Designing a nanobody against a DUF2019 domain protein

A helical surface that mixes aromatic rings and aliphatic side chains with histidines, asparagine and lysines poses a double problem: a binder must cover the nonpolar parts while finding partners for the polar groups it buries. Our site, on a DUF2019 domain-containing protein from Bacteroidota, is such a surface.

The target sequence: MTKRLEISRTEIEEKFLQHSVQHGVLYVNGDYKKANKLHKELHNLYNHAKEQREEELFSEMLDNPDEYVKLWAAIFTLKSKPDIAENILKKLSTNSKVKMTASATLHLWKEGKLELLL

The starting nanobody: QVQLQESGGGLVQAGGSLRLSCTTSGLTISFFNMSWFRQAPGEEREFVGAISSNGGSTDYADSVKGRFTISRDNAKNTFYLQMNSLKTEDTAVYYCAAAVFLFDSEGRWYAYWGQGTQVTVSS

Every structure and binding outcome here is a computer prediction rather than a measurement. Numbering runs sequentially along each chain, without an antibody scheme, and residues are the nanobody's unless assigned to the target. Each variant is built from and compared with the reference, the best design so far, initially the starting nanobody.

1. F32Q/Y112H gives a predicted loss. In the reference, Phe32 in CDR1 lies against target Ala104, His107 and Leu108, and Tyr112 in CDR3 against target His107 and Lys113. The variant cannot be placed reliably, but smaller polar side chains plausibly cover this patch less well.

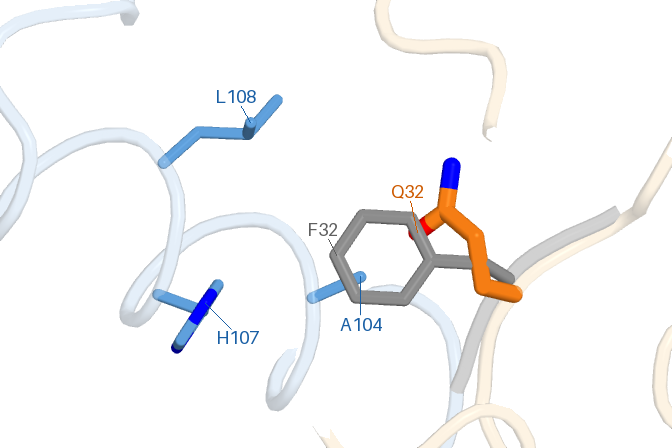
F32Q overlaid on the reference pose, with the old side chain gray, the new orange, and target Ala104, His107 and Leu108 blue. Each close-up shows one of several predicted models, with close polar atoms joined by dashes; some don't hold up in repeat predictions, and the text doesn't count them.

2. F31R/F101G/L102T/F103L is expected to hurt. Phe31 in CDR1 covers target Met100, Ser103 and Ala104, while Phe101 in CDR3 occupies a pocket including target His23, Tyr27, His39 and Trp72. Glycine would leave that pocket empty, though with four substitutions and no dependable pose, we cannot single it out.

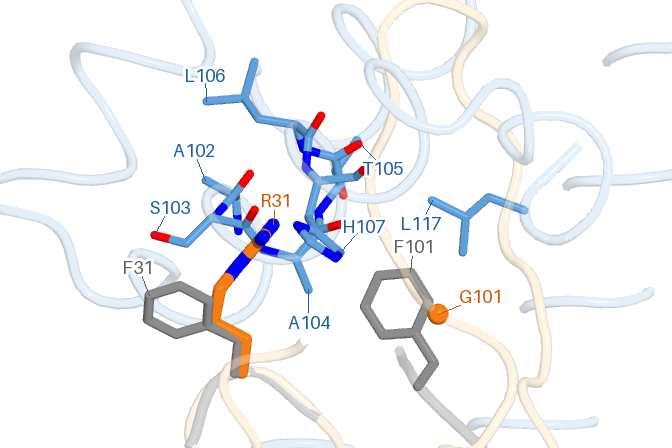
F101G and F31R overlaid on the reference pose, near target Ser103, Ala104 and Leu117.

3. With L27N/N33Y/D104E/Y112V, the prediction is a loss. Asn33 in CDR1 normally hydrogen-bonds to target Tyr27, while Leu27 and Tyr112 touch target His107. The new arrangement is uncertain, but a bulky tyrosine may spoil that bond, and asparagine and valine may cover the histidine poorly.

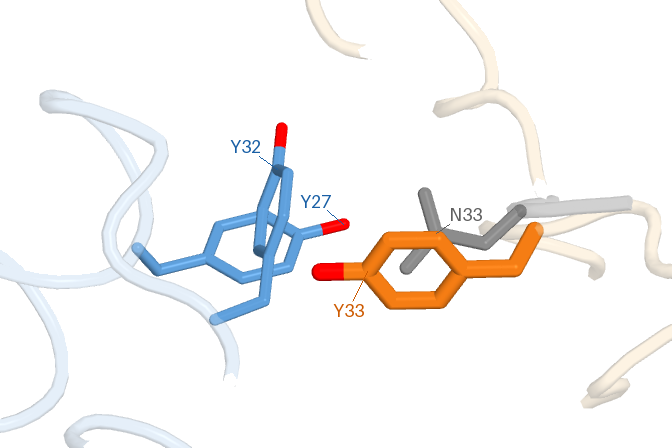
N33Y overlaid on the reference pose, beside target Tyr27 and Tyr32.

4. S30I/S52R brings a large predicted gain and becomes the reference. In CDR2, Ser52's hydrogen bond to target Tyr32 gives way to one from the longer Arg52 to the backbone of target Tyr27. Leu102 also gains a backbone hydrogen bond to that residue. Ile30, like the serine, only grazes target Met100, so arginine seems the likelier contributor, although neither is tested alone.

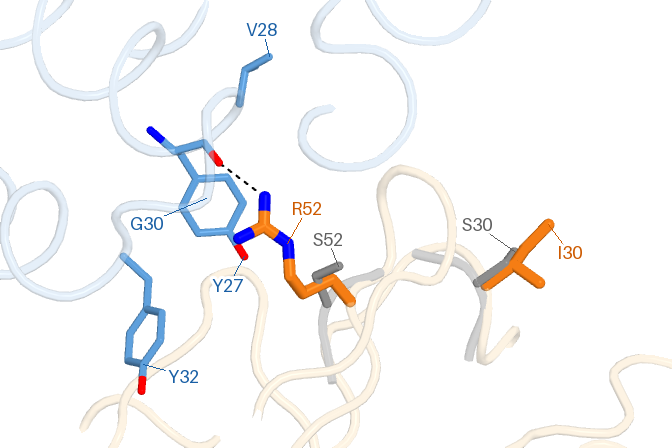
S52R and S30I, with target Tyr27, Val28, Gly30 and Tyr32.

5. F31D/F101L is expected to hurt badly. Aspartate puts a charge where a ring covers target Met100 and Ala104, and leucine offers the aromatic pocket less surface. Either could matter, and no trustworthy pose emerges to distinguish them.

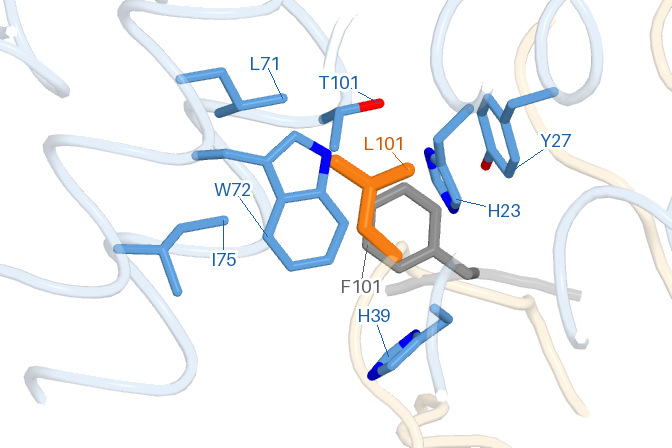
F101L among target His23, Tyr27, His39 and Trp72.

6. For F31D/G107A, we get a predicted loss. Asp31 hydrogen-bonds to target Ser103 but gives up the ring's packing against target Met100 and Ala104. Position 107 in CDR3 makes no lasting contact either way, suggesting that the new bond is a poor exchange for nonpolar coverage.

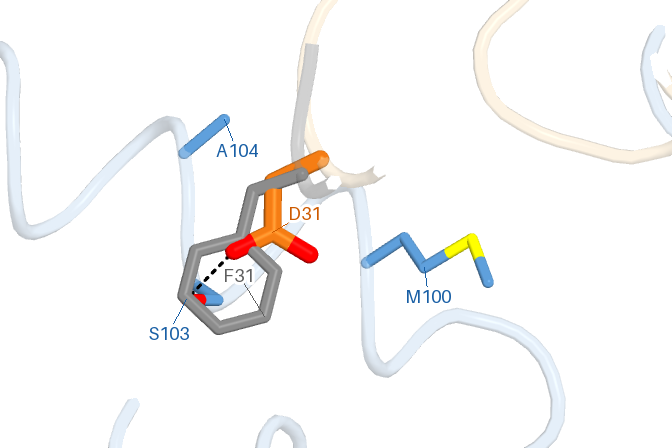
F31D beside target Met100, Ser103 and Ala104.

7. F101L/F103I comes out as a predicted loss. Leu101 stays in the pocket but no longer reaches target His23 or Leu117. Ile103 makes a backbone hydrogen bond to target Asn36, where Phe103 rests in the reference, while Leu102 loses its bond to target Tyr27. An underfilled pocket is a reasonable explanation.

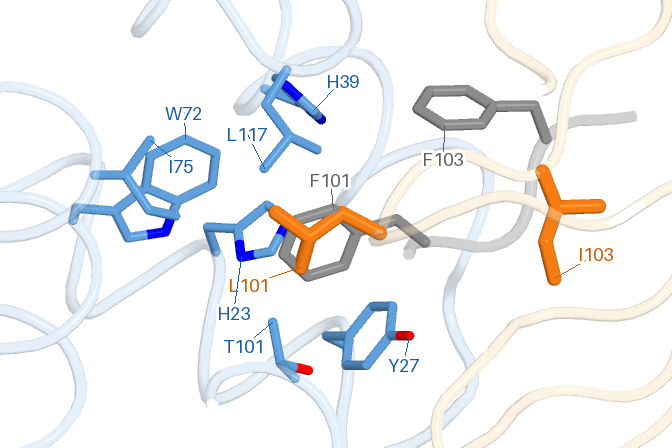
F101L and F103I, with target His23, Tyr27, Trp72 and Leu117.

8. G26N/L27Y/F103Y/D104S leaves predicted binding about unchanged, so the reference stays. Tyr103 adds a hydrogen bond to target His39, but Ser104 gives up Asp104's salt bridge to target Lys33, and Tyr27 loses the leucine's contact with target His107. These effects may cancel, or each may be small.

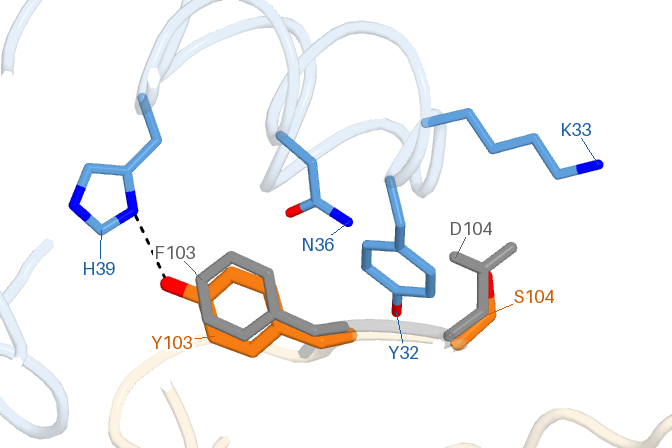
F103Y and D104S, with target Tyr32, Lys33, Asn36 and His39.

9. F32Y/F101W produces a large predicted loss. Tyr32 keeps its packing and adds a hydrogen bond to target His107, but Tyr112 loses its own bond there. Trp101 reaches target Leu71 while losing target His39 and Leu117. The larger side chains may disturb a close fit, although the contacts hardly explain so large an effect.

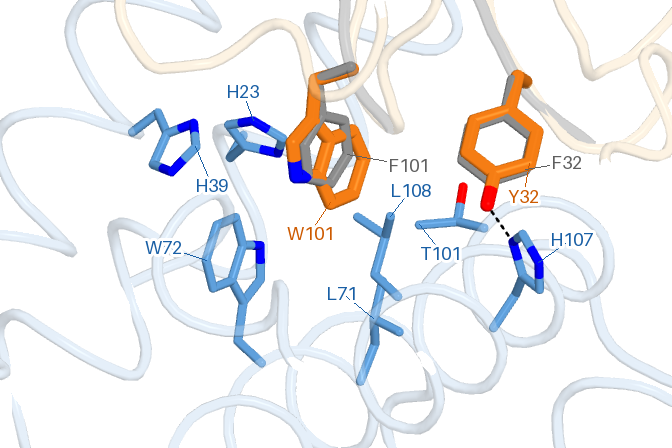
F101W and F32Y, with target His39, Leu71, Trp72 and His107.

10. F31N/A111Y is expected to hurt substantially. Asparagine removes the ring over target Met100, and tyrosine adds bulk in CDR3 where Ala111's backbone bonds to target Lys113. Without a reliable pose, lost coverage and crowding both remain conjectures.

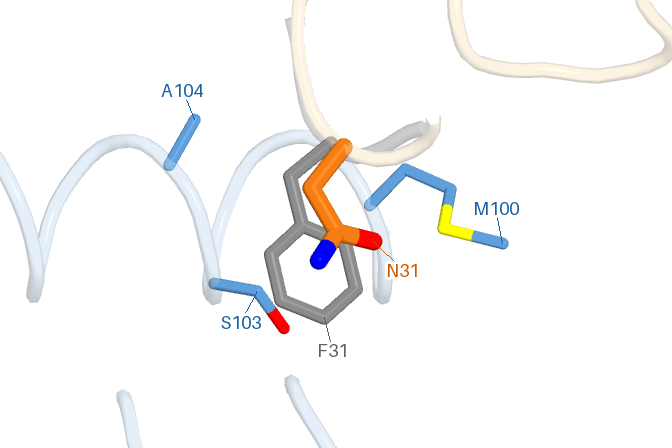
F31N overlaid on the reference pose, near target Met100, Ser103 and Ala104.

11. From D104W/W109L comes a large predicted loss. Asp104's salt bridge to target Lys33 and contact with target Tyr32 disappear, and Trp104 merely brushes target Asn36. Further along CDR3, Trp109 lies against target His39 and Leu116, whereas leucine scarcely reaches the latter. Both positions lose interactions, so both may contribute.

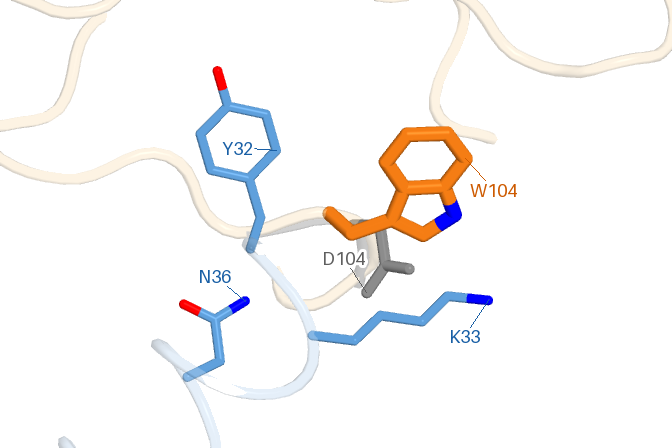
D104W beside target Tyr32, Lys33 and Asn36.

12. F103N/R108Y is expected to hurt severely. In the reference, Phe103 leans on target Asn36, and Arg108 in CDR3 hydrogen-bonds to the backbone of target Glu115. The variant's placement is unresolved, but tyrosine probably cannot mimic arginine's flexible reach, and asparagine offers little nonpolar surface.

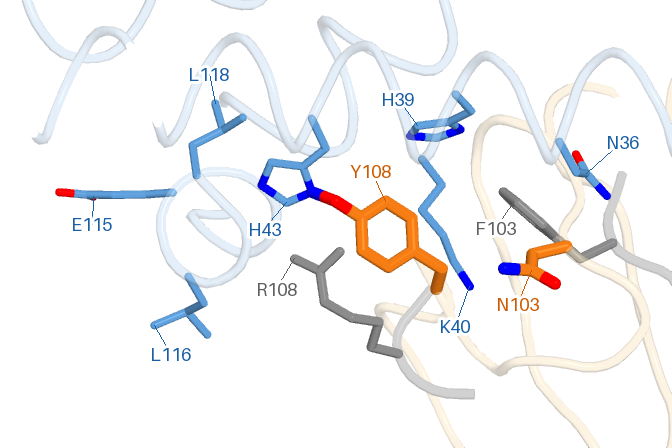
R108Y and F103N overlaid on the reference pose, near target Asn36, Glu115 and Leu116.

13. With F31D/V100L, the predicted loss is large. Val100 in CDR3 nestles among target Thr101, Ala104, Leu108 and Leu117, where a longer leucine may not fit. The pose is uncertain and the Phe31 ring is also gone, but the milder result of F31D/G107A suggests that leucine adds its own cost.

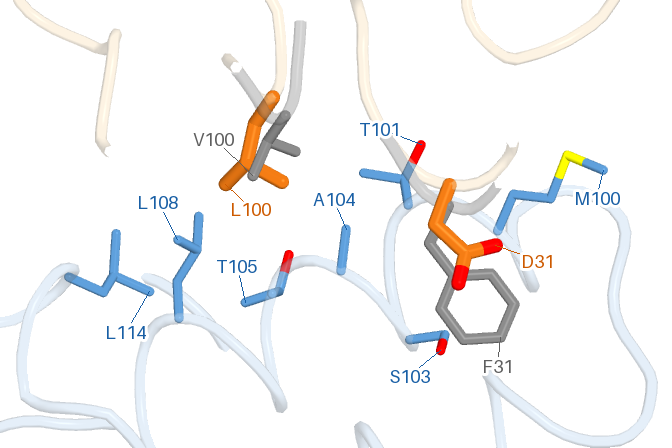
V100L and F31D overlaid on the reference pose, near target Met100, Thr101, Ala104 and Leu108.

14. R52V/L102S/F103I/D104N is expected to help, and all four substitutions carry forward. Val52 trades arginine's hydrogen bond for packing against target Tyr27 and Tyr32, the rings Leu102 touches in the old reference. Ser102 instead bonds to target His39. Ile103 meets target Tyr32, and the backbones of Ile103 and Asn104 bond to target Asn36. Together, these changes apparently outweigh the lost salt bridge to target Lys33.

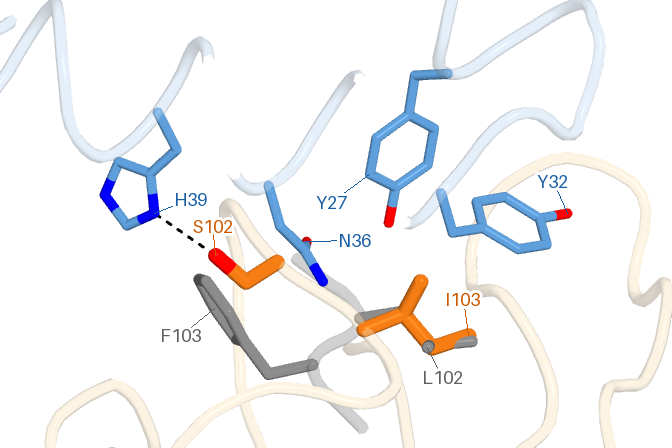
L102S and F103I, with target Tyr27, Tyr32, Asn36 and His39.

15. N104I/R108A yields a large predicted loss. Ile104 touches target Asn36 but lacks Asn104's backbone hydrogen bond. Arg108, which in this reference bonds to the backbone of target Leu116, becomes an alanine that only skims target Leu117. Losing these polar anchors may loosen CDR3.

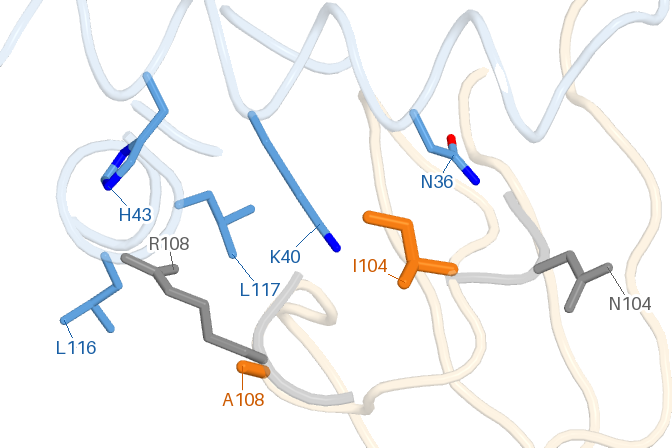
R108A and N104I, with target Asn36, Leu116 and Leu117.

16. G26Y/S53N gives a predicted gain and becomes the reference. Ser53 in CDR2 hardly reaches the target, whereas the longer Asn53 hydrogen-bonds to target Tyr27 and Thr101 and rests against target Met100. Tyr26, like the glycine, only brushes target His107. The amide is therefore the likelier contributor, though it is not tested alone.

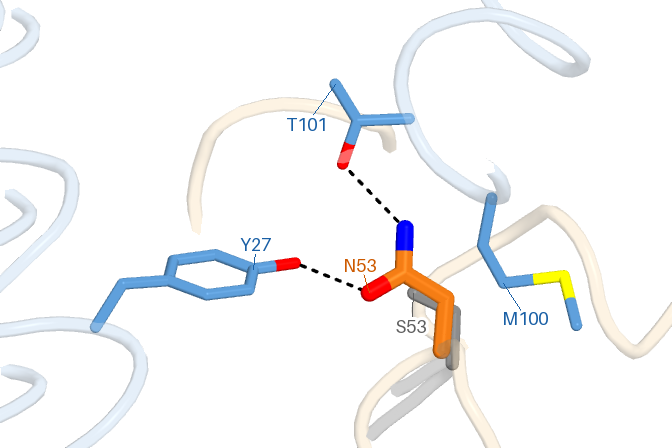
S53N beside target Tyr27, Met100 and Thr101.

That last variant is the best overall. It carries G26Y/S30I/S52V/S53N/L102S/F103I/D104N, with a confidently modelled interface and a large predicted gain over the start.

Its sequence: QVQLQESGGGLVQAGGSLRLSCTTSYLTIIFFNMSWFRQAPGEEREFVGAIVNNGGSTDYADSVKGRFTISRDNAKNTFYLQMNSLKTEDTAVYYCAAAVFSINSEGRWYAYWGQGTQVTVSS

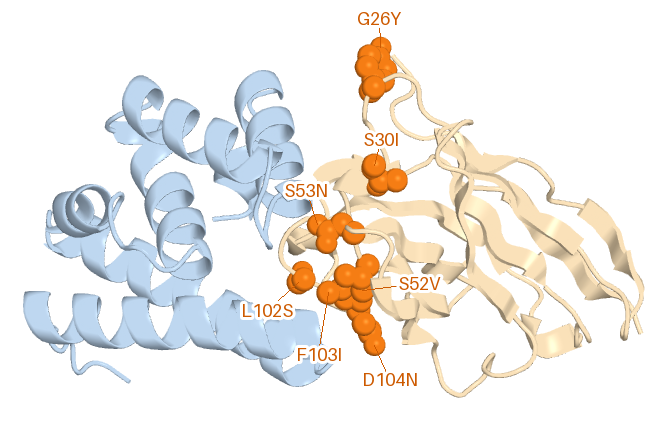
The final complex, with the target pale blue, the nanobody pale orange and side chains that differ from the start as orange spheres.

So what does this target want? Since substitutions always come in groups here, preferences at single positions are inferences. The predictions favor a closely fitted nonpolar core: Phe101 in the pocket by target His39 and Trp72, Phe31, Phe32 and a compact Val100 around target Ala104, and aromatic Trp109 and Tyr112 alongside.

Around that core, they favor aliphatic Val52 and Ile103 against target Tyr27 and Tyr32, in combination with a small Ser102. Polar groups suit places where they find partners: Asn33 and Asn53 at target Tyr27, the backbone of a small polar residue 104 at target Asn36, and Arg108 at the target's C-terminal backbone.

The predictions argue against polar or charged replacements for Phe31, shrinking or enlarging Phe101, lengthening Val100, bulky hydrophobic residues at 104, and removing Arg108 or Trp109. An added hydrogen bond is not expected to help if the core's fit suffers for it.